# Antibody contacts on an actinomycete FCD domain-containing protein

A helical surface that mixes charged, polar and nonpolar side chains poses a chemical problem: a binder must cover the nonpolar patches while supplying partners for the polar groups it removes from water. Here the surface belongs to an FCD domain-containing protein from Actinomycetes, and the binder is an antibody Fv. All structures and binding outcomes below are computed, and none is measured.

Target sequence: MGWADHYRRRDALDAVLSDARRDPSAPLIVDPDVFGSLHELLLALDHRWQNKLTARMESARLDGHMDEDRVTAELAAEEPVLRAVLDAHLSLGSYRTVGMTP

Starting Fv: VH: QVQLVQSGAEVKKPGASVKVSCKASGYTFTVYYMNWVRQAPGQGLEWIGWILFSDGATKYNEKFKGRVTMTRDTSISTAYMELSRLRSDDTAVYYCATISVSKPLGWDYWGQGTLVTVSS VL: DIQMTQSPSSLSASVGDRVTITCKASQNIKDSLAWFQQKPGKAPKALIYSASNLHSGVPSRFSGSGSGTDFTLTISSLQPEDFATYYCQQRDNGLRTFGQGTKLEIK

Here is the predicted structure of the unmutated complex.
């Protein structure tokens, strides 16, 4: 990804989260110049979540503190709009089925 | 769908080693690290250690230090636990476990368990 | 090393009963305590993290409380599927320590 494309995608994600603040469950506005689909946008938001969580896990490890459930909960409290958008829109209907039928 | 699939049951003699594998599958599942836990027949759960997938860093229960080695192969999303100089009291079911860091968030996943029997 | 002691070791109860299980740490572990449920022949299942937070998909009849050294798991109205062995686990020092378990049996 080129330098200009990186900033354009980052800015687009920030705009989505800013717009979603009032109602994270409302339909998301997908910029067709940046994302090919709603699915692609949601995967980009999930990737941002995973990157932030990876950084937090690494910091917790360096502090001698490896409680992944706590680290995850703390990030959710610090990034409530991102978490709420992902919870409302990233439909993994099968995730409840997977968790019940492994 | 997310699953942790472990290698099959093993029968070993005292003094041997065993290497148990745990493969994570699922396109949206990312493994940060893997815990290993064992349970001897009729007994409680015993934590063995964890391995971090990003750099291979490990932490071991002192009871097993010197006999346990955990490794991982990130290209196939697989963790390994090797226990050496086996004794009869190492007979147990060995589990791998992790949590999901995407959807569903915070949902725990355990492998099916691998029975390791150590007998002369 | 942090030791975890559960009480009682076993408990008999009837469907509909309120059940409490306690876990005591040998030193202050703040709220870094998890609870697990295990049925015979099955892998454990996480119930509670950070002393009081339910994992996804766990019924609301389960609750956890406590901090420091003394922790409690409560089942407000016991259901048939709740007969199992319960374990606490400390997570405070970068290590993990399970309690010895509490077997909950049908009366």
């Amino acid at each position: 990804m080129g330098w200009a494309d990186h900033y354009r995608r980052r800015d687009a994600l920030d705009a989505v989260l800013s717009d979603a603040r009032r109602d994270p469950s409302a339909p998301l506005i997908v910029d067709p110049d940046v994302f090919g689909s709603l699915h692609e946008l949601l995967l980009a938001l999930d990737h941002r979540w995973q990157n932030k969580l990876t950084a937090r896990m690494e910091s917790a490890r360096l502090d001698g503190h490896m409680d992944e459930d706590r680290v995850t909960a703390e990030l959710a409290a610090e990034e409530p709009v991102l978490r709420a958008v992902l919870d409302a829109h990233l439909s993994l209907g099968s995730y409840r089925t997977v968790g019940m039928t492994p | 769908q997310v699953q942790l699939v472990q290698s099959g049951a093993e029968v070993k003699k005292p003094g041997a080693s065993v290497k148990v594998s745990c493969k994570a599958s699922g396109y949206t599942f990312t493994v940060y690290y893997m815990n290993w836990v064992r349970q001897a027949p009729g007994q409680g759960l015993e934590w063995i250690g964890w391995i971090l997938f990003s750099d291979g860093a490990t932490k071991y229960n002192e009871k097993f230090k010197g006999r346990v080695t955990m490794t991982r192969d990130t290209s196939i999303s697989t963790a390994y636990m090797e226990l050496s100089r086996l004794r009869s009291d190492d007979t147990a079911v060995y589990y791998c476990a992790t949590i999901s860091v995407s959807k569903p968030l915070g949902w725990d996943y355990w492998g099916q368990g691998t029975l390791v029997t150590v007998s002369s | 090393d942090i030791q975890m002691t559960q009480s009682p070791s076993s408990l008999s109860a009837s469907v509909g009963d309120r059940v409490t299980i306690t876990c005591k740490a040998s030193q202050n572990i703040k709220d870094s305590l998890a609870w697990f449920q295990q049925k015979p022949g099955k892998a454990p299942k996480a119930l509670i993290y950070s002393a009081s937070n339910l994992h996804s998909g766990v019924p609301s009849r389960f609750s956890g409380s406590g901090s420091g050294t003394d922790f409690t798991l409560t089942i407000s109205s016991l259901q048939p599927e709740d007969f199992a062995t319960y374990y606490c686990q400390q997570r405070d020092n970068g290590l993990r320590t399970f309690g010895q378990g509490t077997k909950l049996e049908i009366k």

H: and L: mark the antibody's heavy and light chains, each numbered sequentially, and unprefixed residues belong to the target. Each candidate is made from the current lead and compared with it.

## The heavy-chain loops and CDR-L3

Candidate 1 applies H:N35G and L:R91H to the starting Fv, whose placement is too uncertain to assign contacts. Computed binding goes down. The candidate cannot be placed reliably either, so the cause is unknown.

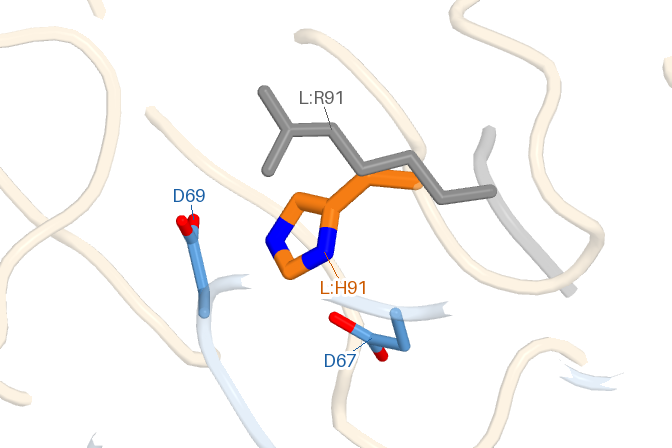
L:R91H near D67 and D69, with the old side chain gray, the new one orange and target residues blue. The close-ups each come from a single predicted structure, whose polar contacts are dashed; the text goes by what most predictions agree on, which may be fewer bonds.

Candidate 2 makes H:T30R and H:L105N, again with no known starting contacts. Predicted affinity rises, and this becomes the current lead. H:R30 lies against Q50 and hydrogen-bonds to its backbone and to T54, while H:N105 has no lasting partner. Arginine's reach may help anchor CDR-H1, though either edit could be responsible.

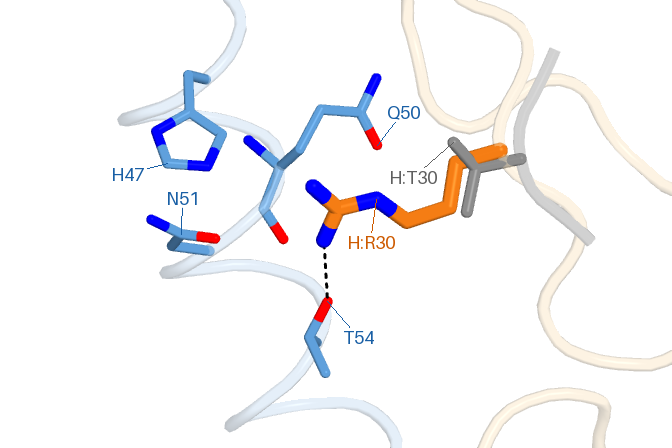
H:T30R with H47, Q50, N51 and T54.

Candidate 3 combines H:L52W, H:D55L and H:V101D. In the current lead, H:L52 rests against R61, H:D55 forms a salt bridge with it, and H:V101 touches L53 while its backbone hydrogen-bonds to W49. The set is expected to hurt, and no reliable placement emerges. Adding bulk beside R61 while removing its counter-charge is one plausible cause.

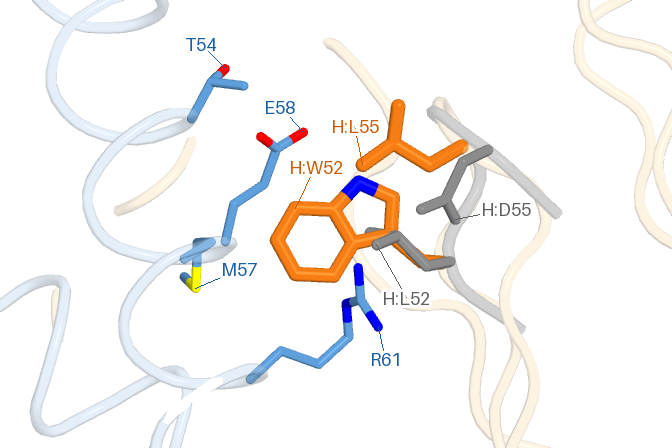
H:L52W and H:D55L overlaid on the earlier pose, with T54, M57, E58 and R61.

Candidate 4 carries H:Y32Q, H:K103G and L:R91K. H:Y32 hydrogen-bonds to Q50 and T54 and contacts M57; H:K103 grazes T72, R83 and D87; L:R91 pairs with D67 and D69. The modelled interface improves greatly, and all three edits are carried forward. In a shifted pose, H:Q32 keeps the hydrogen bonds and contacts L53 and M57, while H:G103 stays peripheral. L:K91 forms salt bridges with E68 and D69, and H:Y33 gains a hydrogen bond to E68, although H:R30 loses its bond to T54. Better engagement of E68 may contribute, but no edit is tested alone.

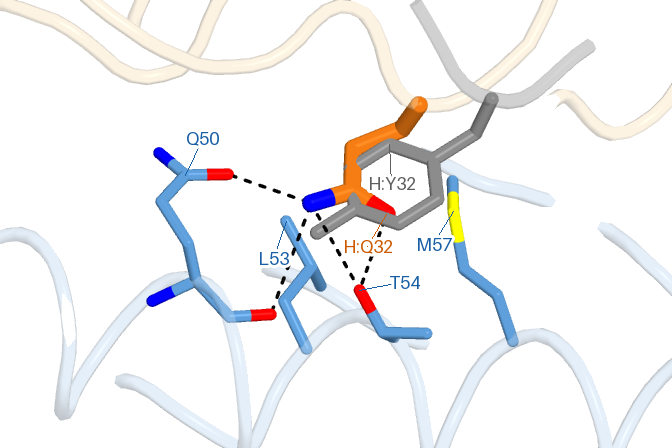
H:Y32Q with Q50, L53, T54 and M57.

## Around the acidic stretch and its flanking helices

Candidate 5 introduces H:G103S and L:R96L. H:G103 only brushes R83 and D87, whereas L:R96 pairs with E68 and hydrogen-bonds to the M66 backbone. Predicted affinity falls sharply, leaving the pose unresolved. Leucine can make neither of arginine's polar contacts, which probably matters.

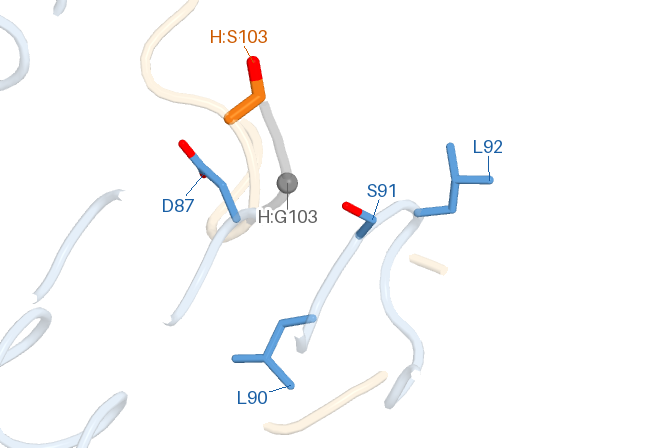
H:G103S overlaid on the earlier pose, with D87, L90, S91 and L92.

Candidate 6 makes H:S54N and L:D92L. H:S54 hydrogen-bonds to E58, while L:D92 pairs with R70 and bonds through its backbone to H65. These edits are expected to reduce affinity. H:N54 still bonds to E58, but L:L92 has no persistent contact. The pose moves, separating H:Q32 from the Q50 backbone and H:L52 from M57, so the cost may be spread across the interface.

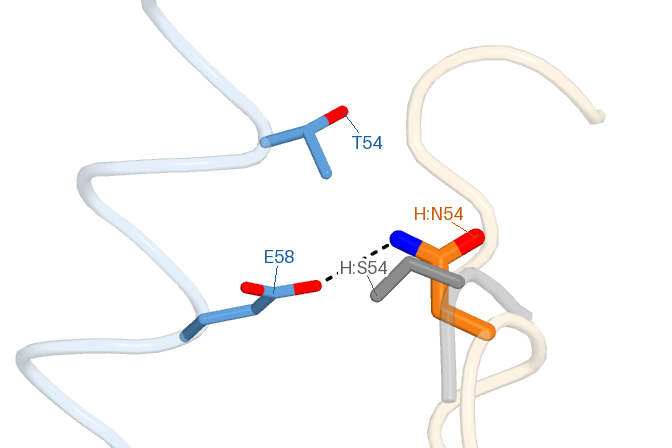
H:S54N beside T54 and E58.

Candidate 7 pairs H:Y33R with L:G94W. H:Y33 lies against M57 and M66 and hydrogen-bonds to E68; L:G94 shares a backbone hydrogen bond with G64. Computed binding goes down steeply, with no dependable pose. Arginine may suit the methionines less well than a ring does, and tryptophan may obstruct the close backbone approach.

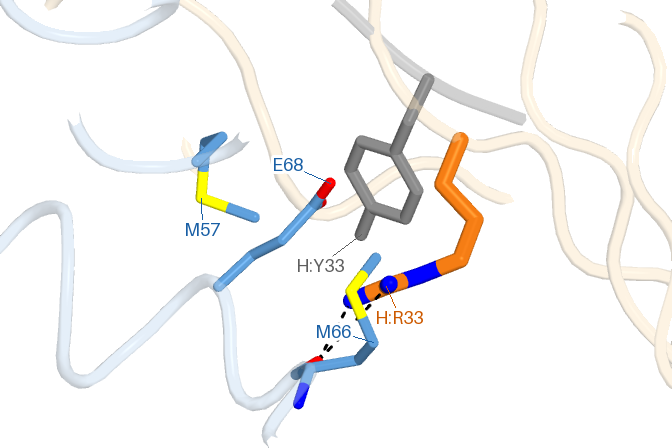
H:Y33R with M57, M66 and E68.

Candidate 8 contains L:S50T, L:D92M and L:R96K. L:S50 skims D69 and R70, L:D92 engages H65 and R70, and L:R96 holds M66 and E68. The modelled interface deteriorates. L:K96 preserves arginine's interactions and L:T50 meets R70, but L:M92 only grazes G64 and H65, and H:Q32 leaves M57. The added packing apparently does not offset these losses.

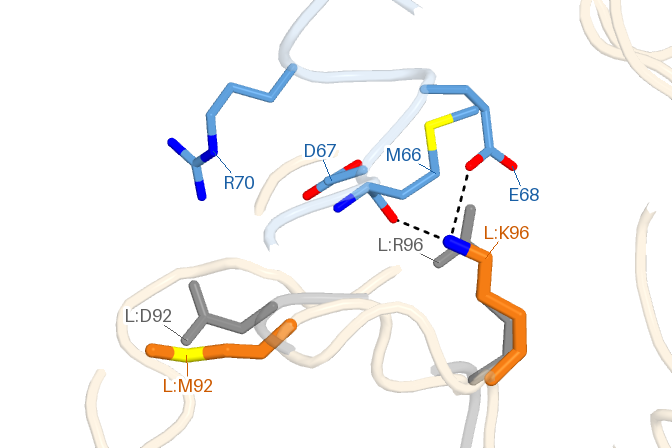
L:R96K and L:D92M with M66, D67, E68 and R70.

Candidate 9 brings H:Y33W, H:A57L and H:G103L. H:Y33 contacts M57, M66 and E68, H:A57 touches R61, and H:G103 sits at the margin by R83 and D87. Predicted affinity falls markedly. H:W33 lacks the E68 hydrogen bond and M57 contact, H:L57 still meets R61, and H:L103 remains marginal. H:W50 also loses R61, suggesting that the added bulk disturbs neighbouring packing.

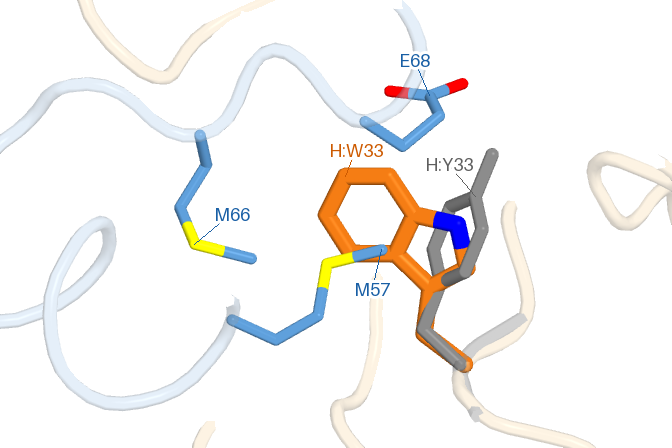
H:Y33W beside M57, M66 and E68.

Candidate 10 makes L:S32Y and L:D92L. L:S32 hydrogen-bonds to D67 and R70, and L:D92 engages H65 and R70. The pair is expected to enhance affinity and enters the current lead. L:Y32 lies against D67 and R70, L:S50 gains a hydrogen bond to R70, and L:Y49 reaches A73. L:L92 again has no stable partner, as in candidate 6, so tyrosine's broad packing surface is the likelier explanation, though it is not isolated.

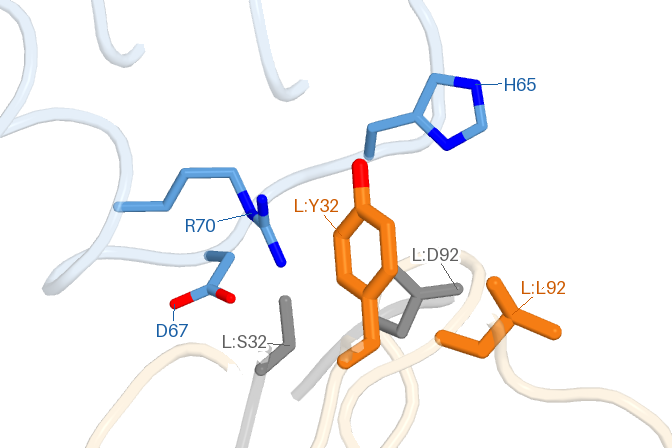
L:S32Y and L:D92L with H65, D67 and R70.

## The heavy-chain face along the helices

Candidate 11 carries H:S54T and L:N93A. H:S54 touches and hydrogen-bonds to E58, while L:N93 brushes G64 and H65. Computed binding goes down substantially. H:T54 keeps the bond and adds contact with target T54, L:A93 grazes G64, and H:L52 loses E58. These small changes do not explain so large an effect.

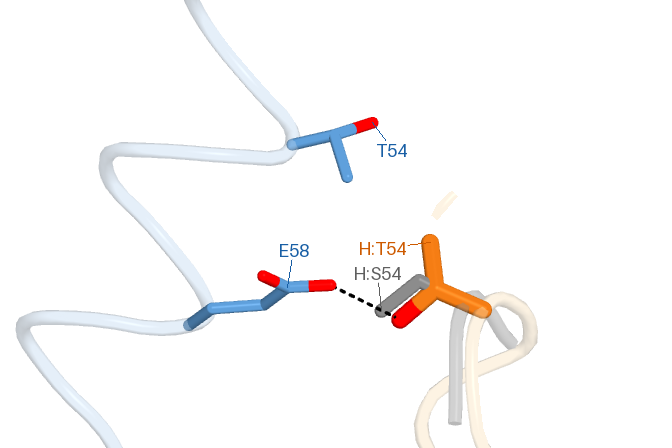
H:S54T with target T54 and E58.

Candidate 12 combines H:Y33M and H:I99L. H:Y33 contacts M66 and bonds to E68, and H:I99 rests against E68 and D69. Predicted affinity is essentially unchanged, so the current lead stays. H:M33 adds contact with M57 and H:L99 with T72. The tyrosine hydrogen bond disappears, but H:N35 now bonds to E68, which may compensate.

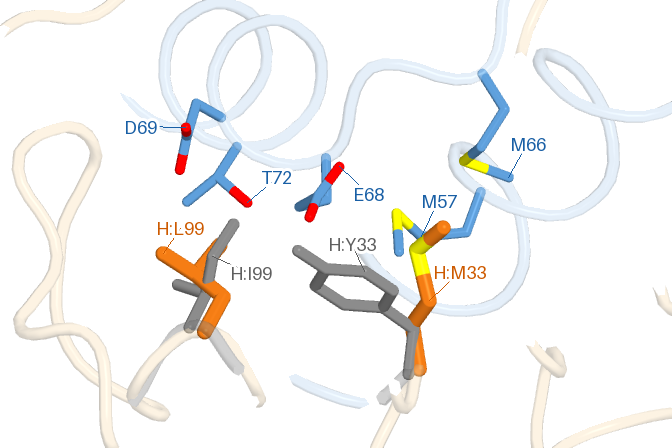
H:Y33M and H:I99L with M57, M66, E68, D69 and T72.

Candidate 13 introduces H:F29H and H:V101N. H:F29 covers L43 and D46, while H:V101 lightly touches W49, Q50 and R83. The combination is expected to hurt. The Fv shifts, with H:H29 bonding to D46, H:N101 meeting T72, and H:R30 trading its N51 bond for a D46 salt bridge. The new polar contacts may not repay the lost nonpolar packing at L43.

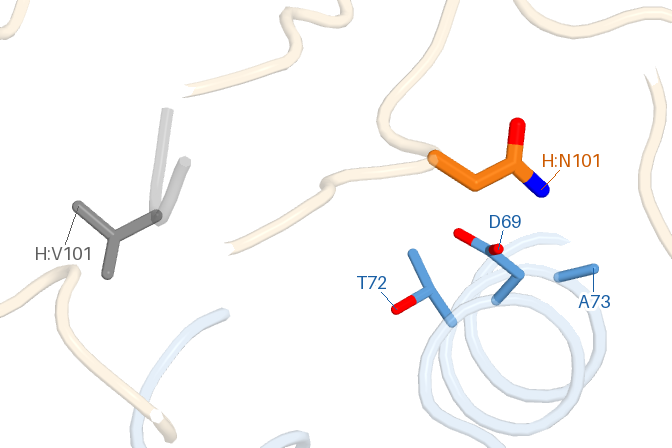
H:V101N with D69, T72 and A73, the earlier binder overlaid on the new pose.

Candidate 14 restores two starting residues through H:Q32Y and H:N105L. H:Q32 bonds to Q50 and T54 and contacts L53 and M57; H:N105 has no consistent partner. The modelled interface deteriorates severely. In an altered pose, H:Y32 bonds instead to the backbone of M57 and E58, and H:L105 meets W49 and T72. H:W50 loses R61, and H:L52 loses M57 and E58, so the new contacts seem to come at the expense of CDR-H2.

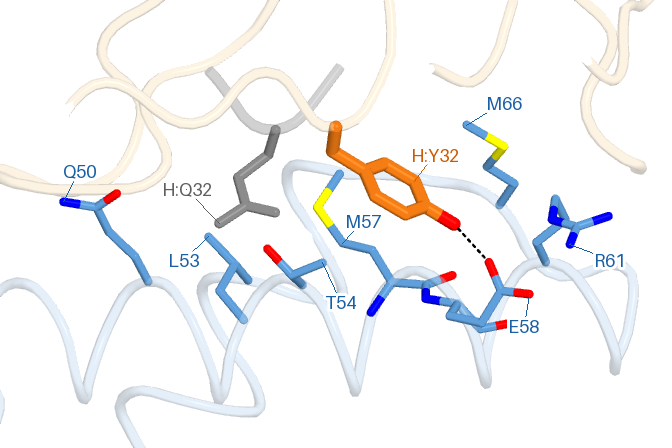
H:Q32Y with Q50, L53, T54, M57, E58, R61 and M66.

## The light-chain face and neighbouring heavy-chain contacts

Candidate 15 makes H:F29M and L:Y49I. H:F29 lies against L43 and D46, and the framework residue L:Y49 spans D69 and A73. Predicted affinity falls steeply. The pose changes, H:M29 finds no lasting contact, and L:I49 retains only D69. Both rings plausibly supply surface that their replacements cannot.

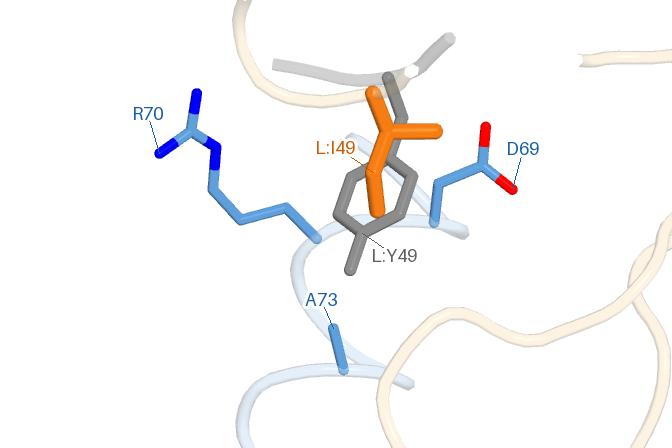
L:Y49I with D69, R70 and A73.

Candidate 16 joins L:K91P and L:G94F. L:K91 forms salt bridges with D67, E68 and D69, and L:G94 skims G64, H65 and M66. The edits are expected to reduce affinity greatly, and the complex cannot be modelled with confidence. Proline removes the positive charge and may distort CDR-L3, while phenylalanine may crowd the target loop.

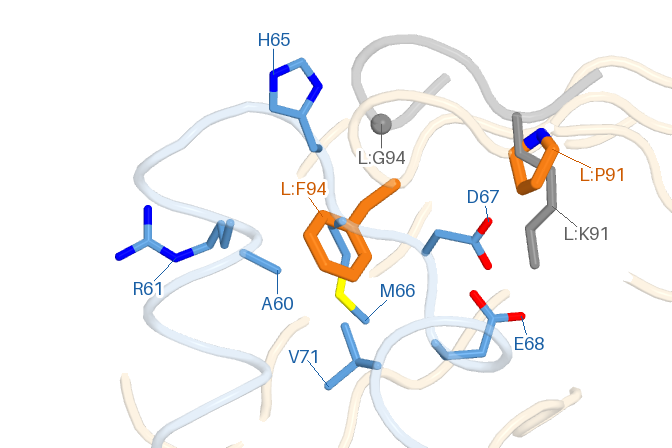
L:G94F and L:K91P overlaid on the earlier pose, near R61, H65, M66, D67 and E68.

Candidate 17 contains L:Y32A, L:Y49W and L:R96F. L:Y32 contacts D67 and R70, L:Y49 contacts D69 and A73, and L:R96 holds E68 and the M66 backbone. Computed binding goes down sharply, without a trustworthy pose. Losing a counter-charge for E68 is a likely contributor, alongside altered aromatic packing.

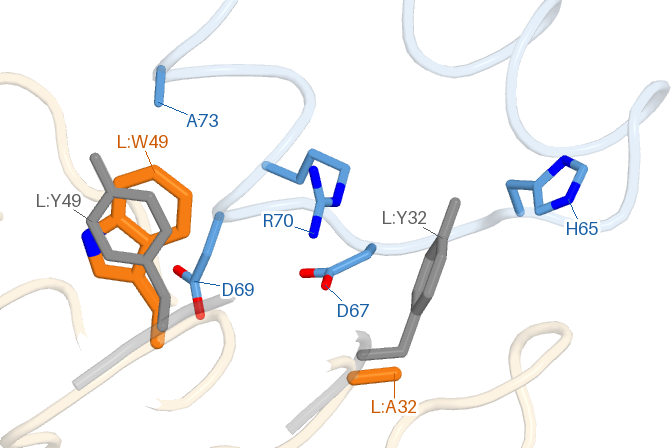
L:Y49W and L:Y32A with H65, D67, D69, R70 and A73.

Candidate 18 pairs H:I99T with L:K91Y. H:I99 rests against E68 and D69, both of which, along with D67, pair with L:K91. The modelled interface deteriorates greatly, and placement becomes uncertain. The acidic stretch presumably suffers from losing a cation, and perhaps some packing too.

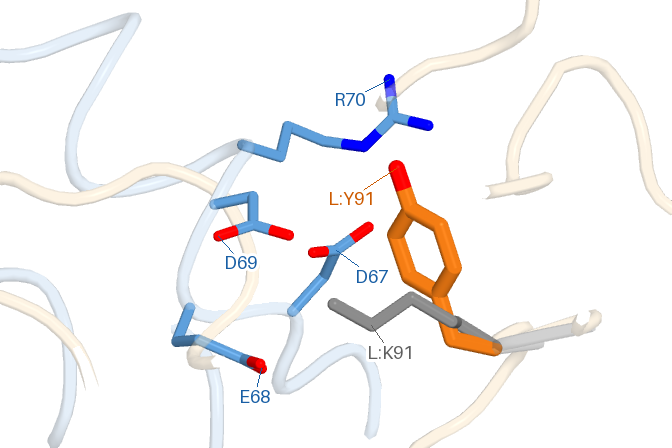
L:K91Y overlaid on the earlier pose, with D67, E68, D69 and R70.

## The whole interface

Candidate 10 is the best design overall, with a confidently modelled interface and far higher predicted affinity than the start. It carries H:T30R, H:Y32Q, H:K103G, H:L105N, L:S32Y, L:R91K and L:D92L.

Final Fv: VH: QVQLVQSGAEVKKPGASVKVSCKASGYTFRVQYMNWVRQAPGQGLEWIGWILFSDGATKYNEKFKGRVTMTRDTSISTAYMELSRLRSDDTAVYYCATISVSGPNGWDYWGQGTLVTVSS VL: DIQMTQSPSSLSASVGDRVTITCKASQNIKDYLAWFQQKPGKAPKALIYSASNLHSGVPSRFSGSGSGTDFTLTISSLQPEDFATYYCQQKLNGLRTFGQGTKLEIK

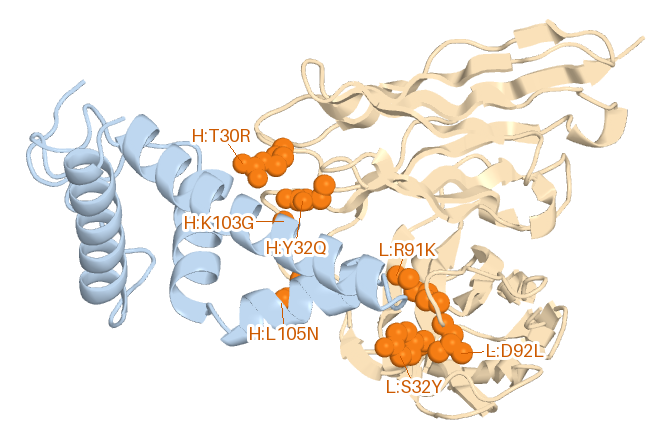
The final complex, with the target pale blue, the binder pale orange and side chains that differ from the start as orange spheres.

The predictions favor cations facing the acidic stretch from D67 to E68 and D69, supplied by L:K91 and L:R96, with aromatic packing alongside from L:Y32 and L:Y49. Along the helix bearing Q50 and T54, they favor long hydrogen-bond donors at H:R30 and H:Q32, with the nonpolar ring of H:F29 against L43. Small, polar H:S54 serves E58, while H:W50, H:L52 and acidic H:D55 surround R61. H:Y33 and H:I99 pack around E68, where methionine and leucine together are tolerated.

Because the edits come in groups, these preferences remain inferences. The predictions disfavor removing either light-chain cation, placing bulky residues at L:G94, and enlarging the CDR-H2 side chains that face E58 and R61.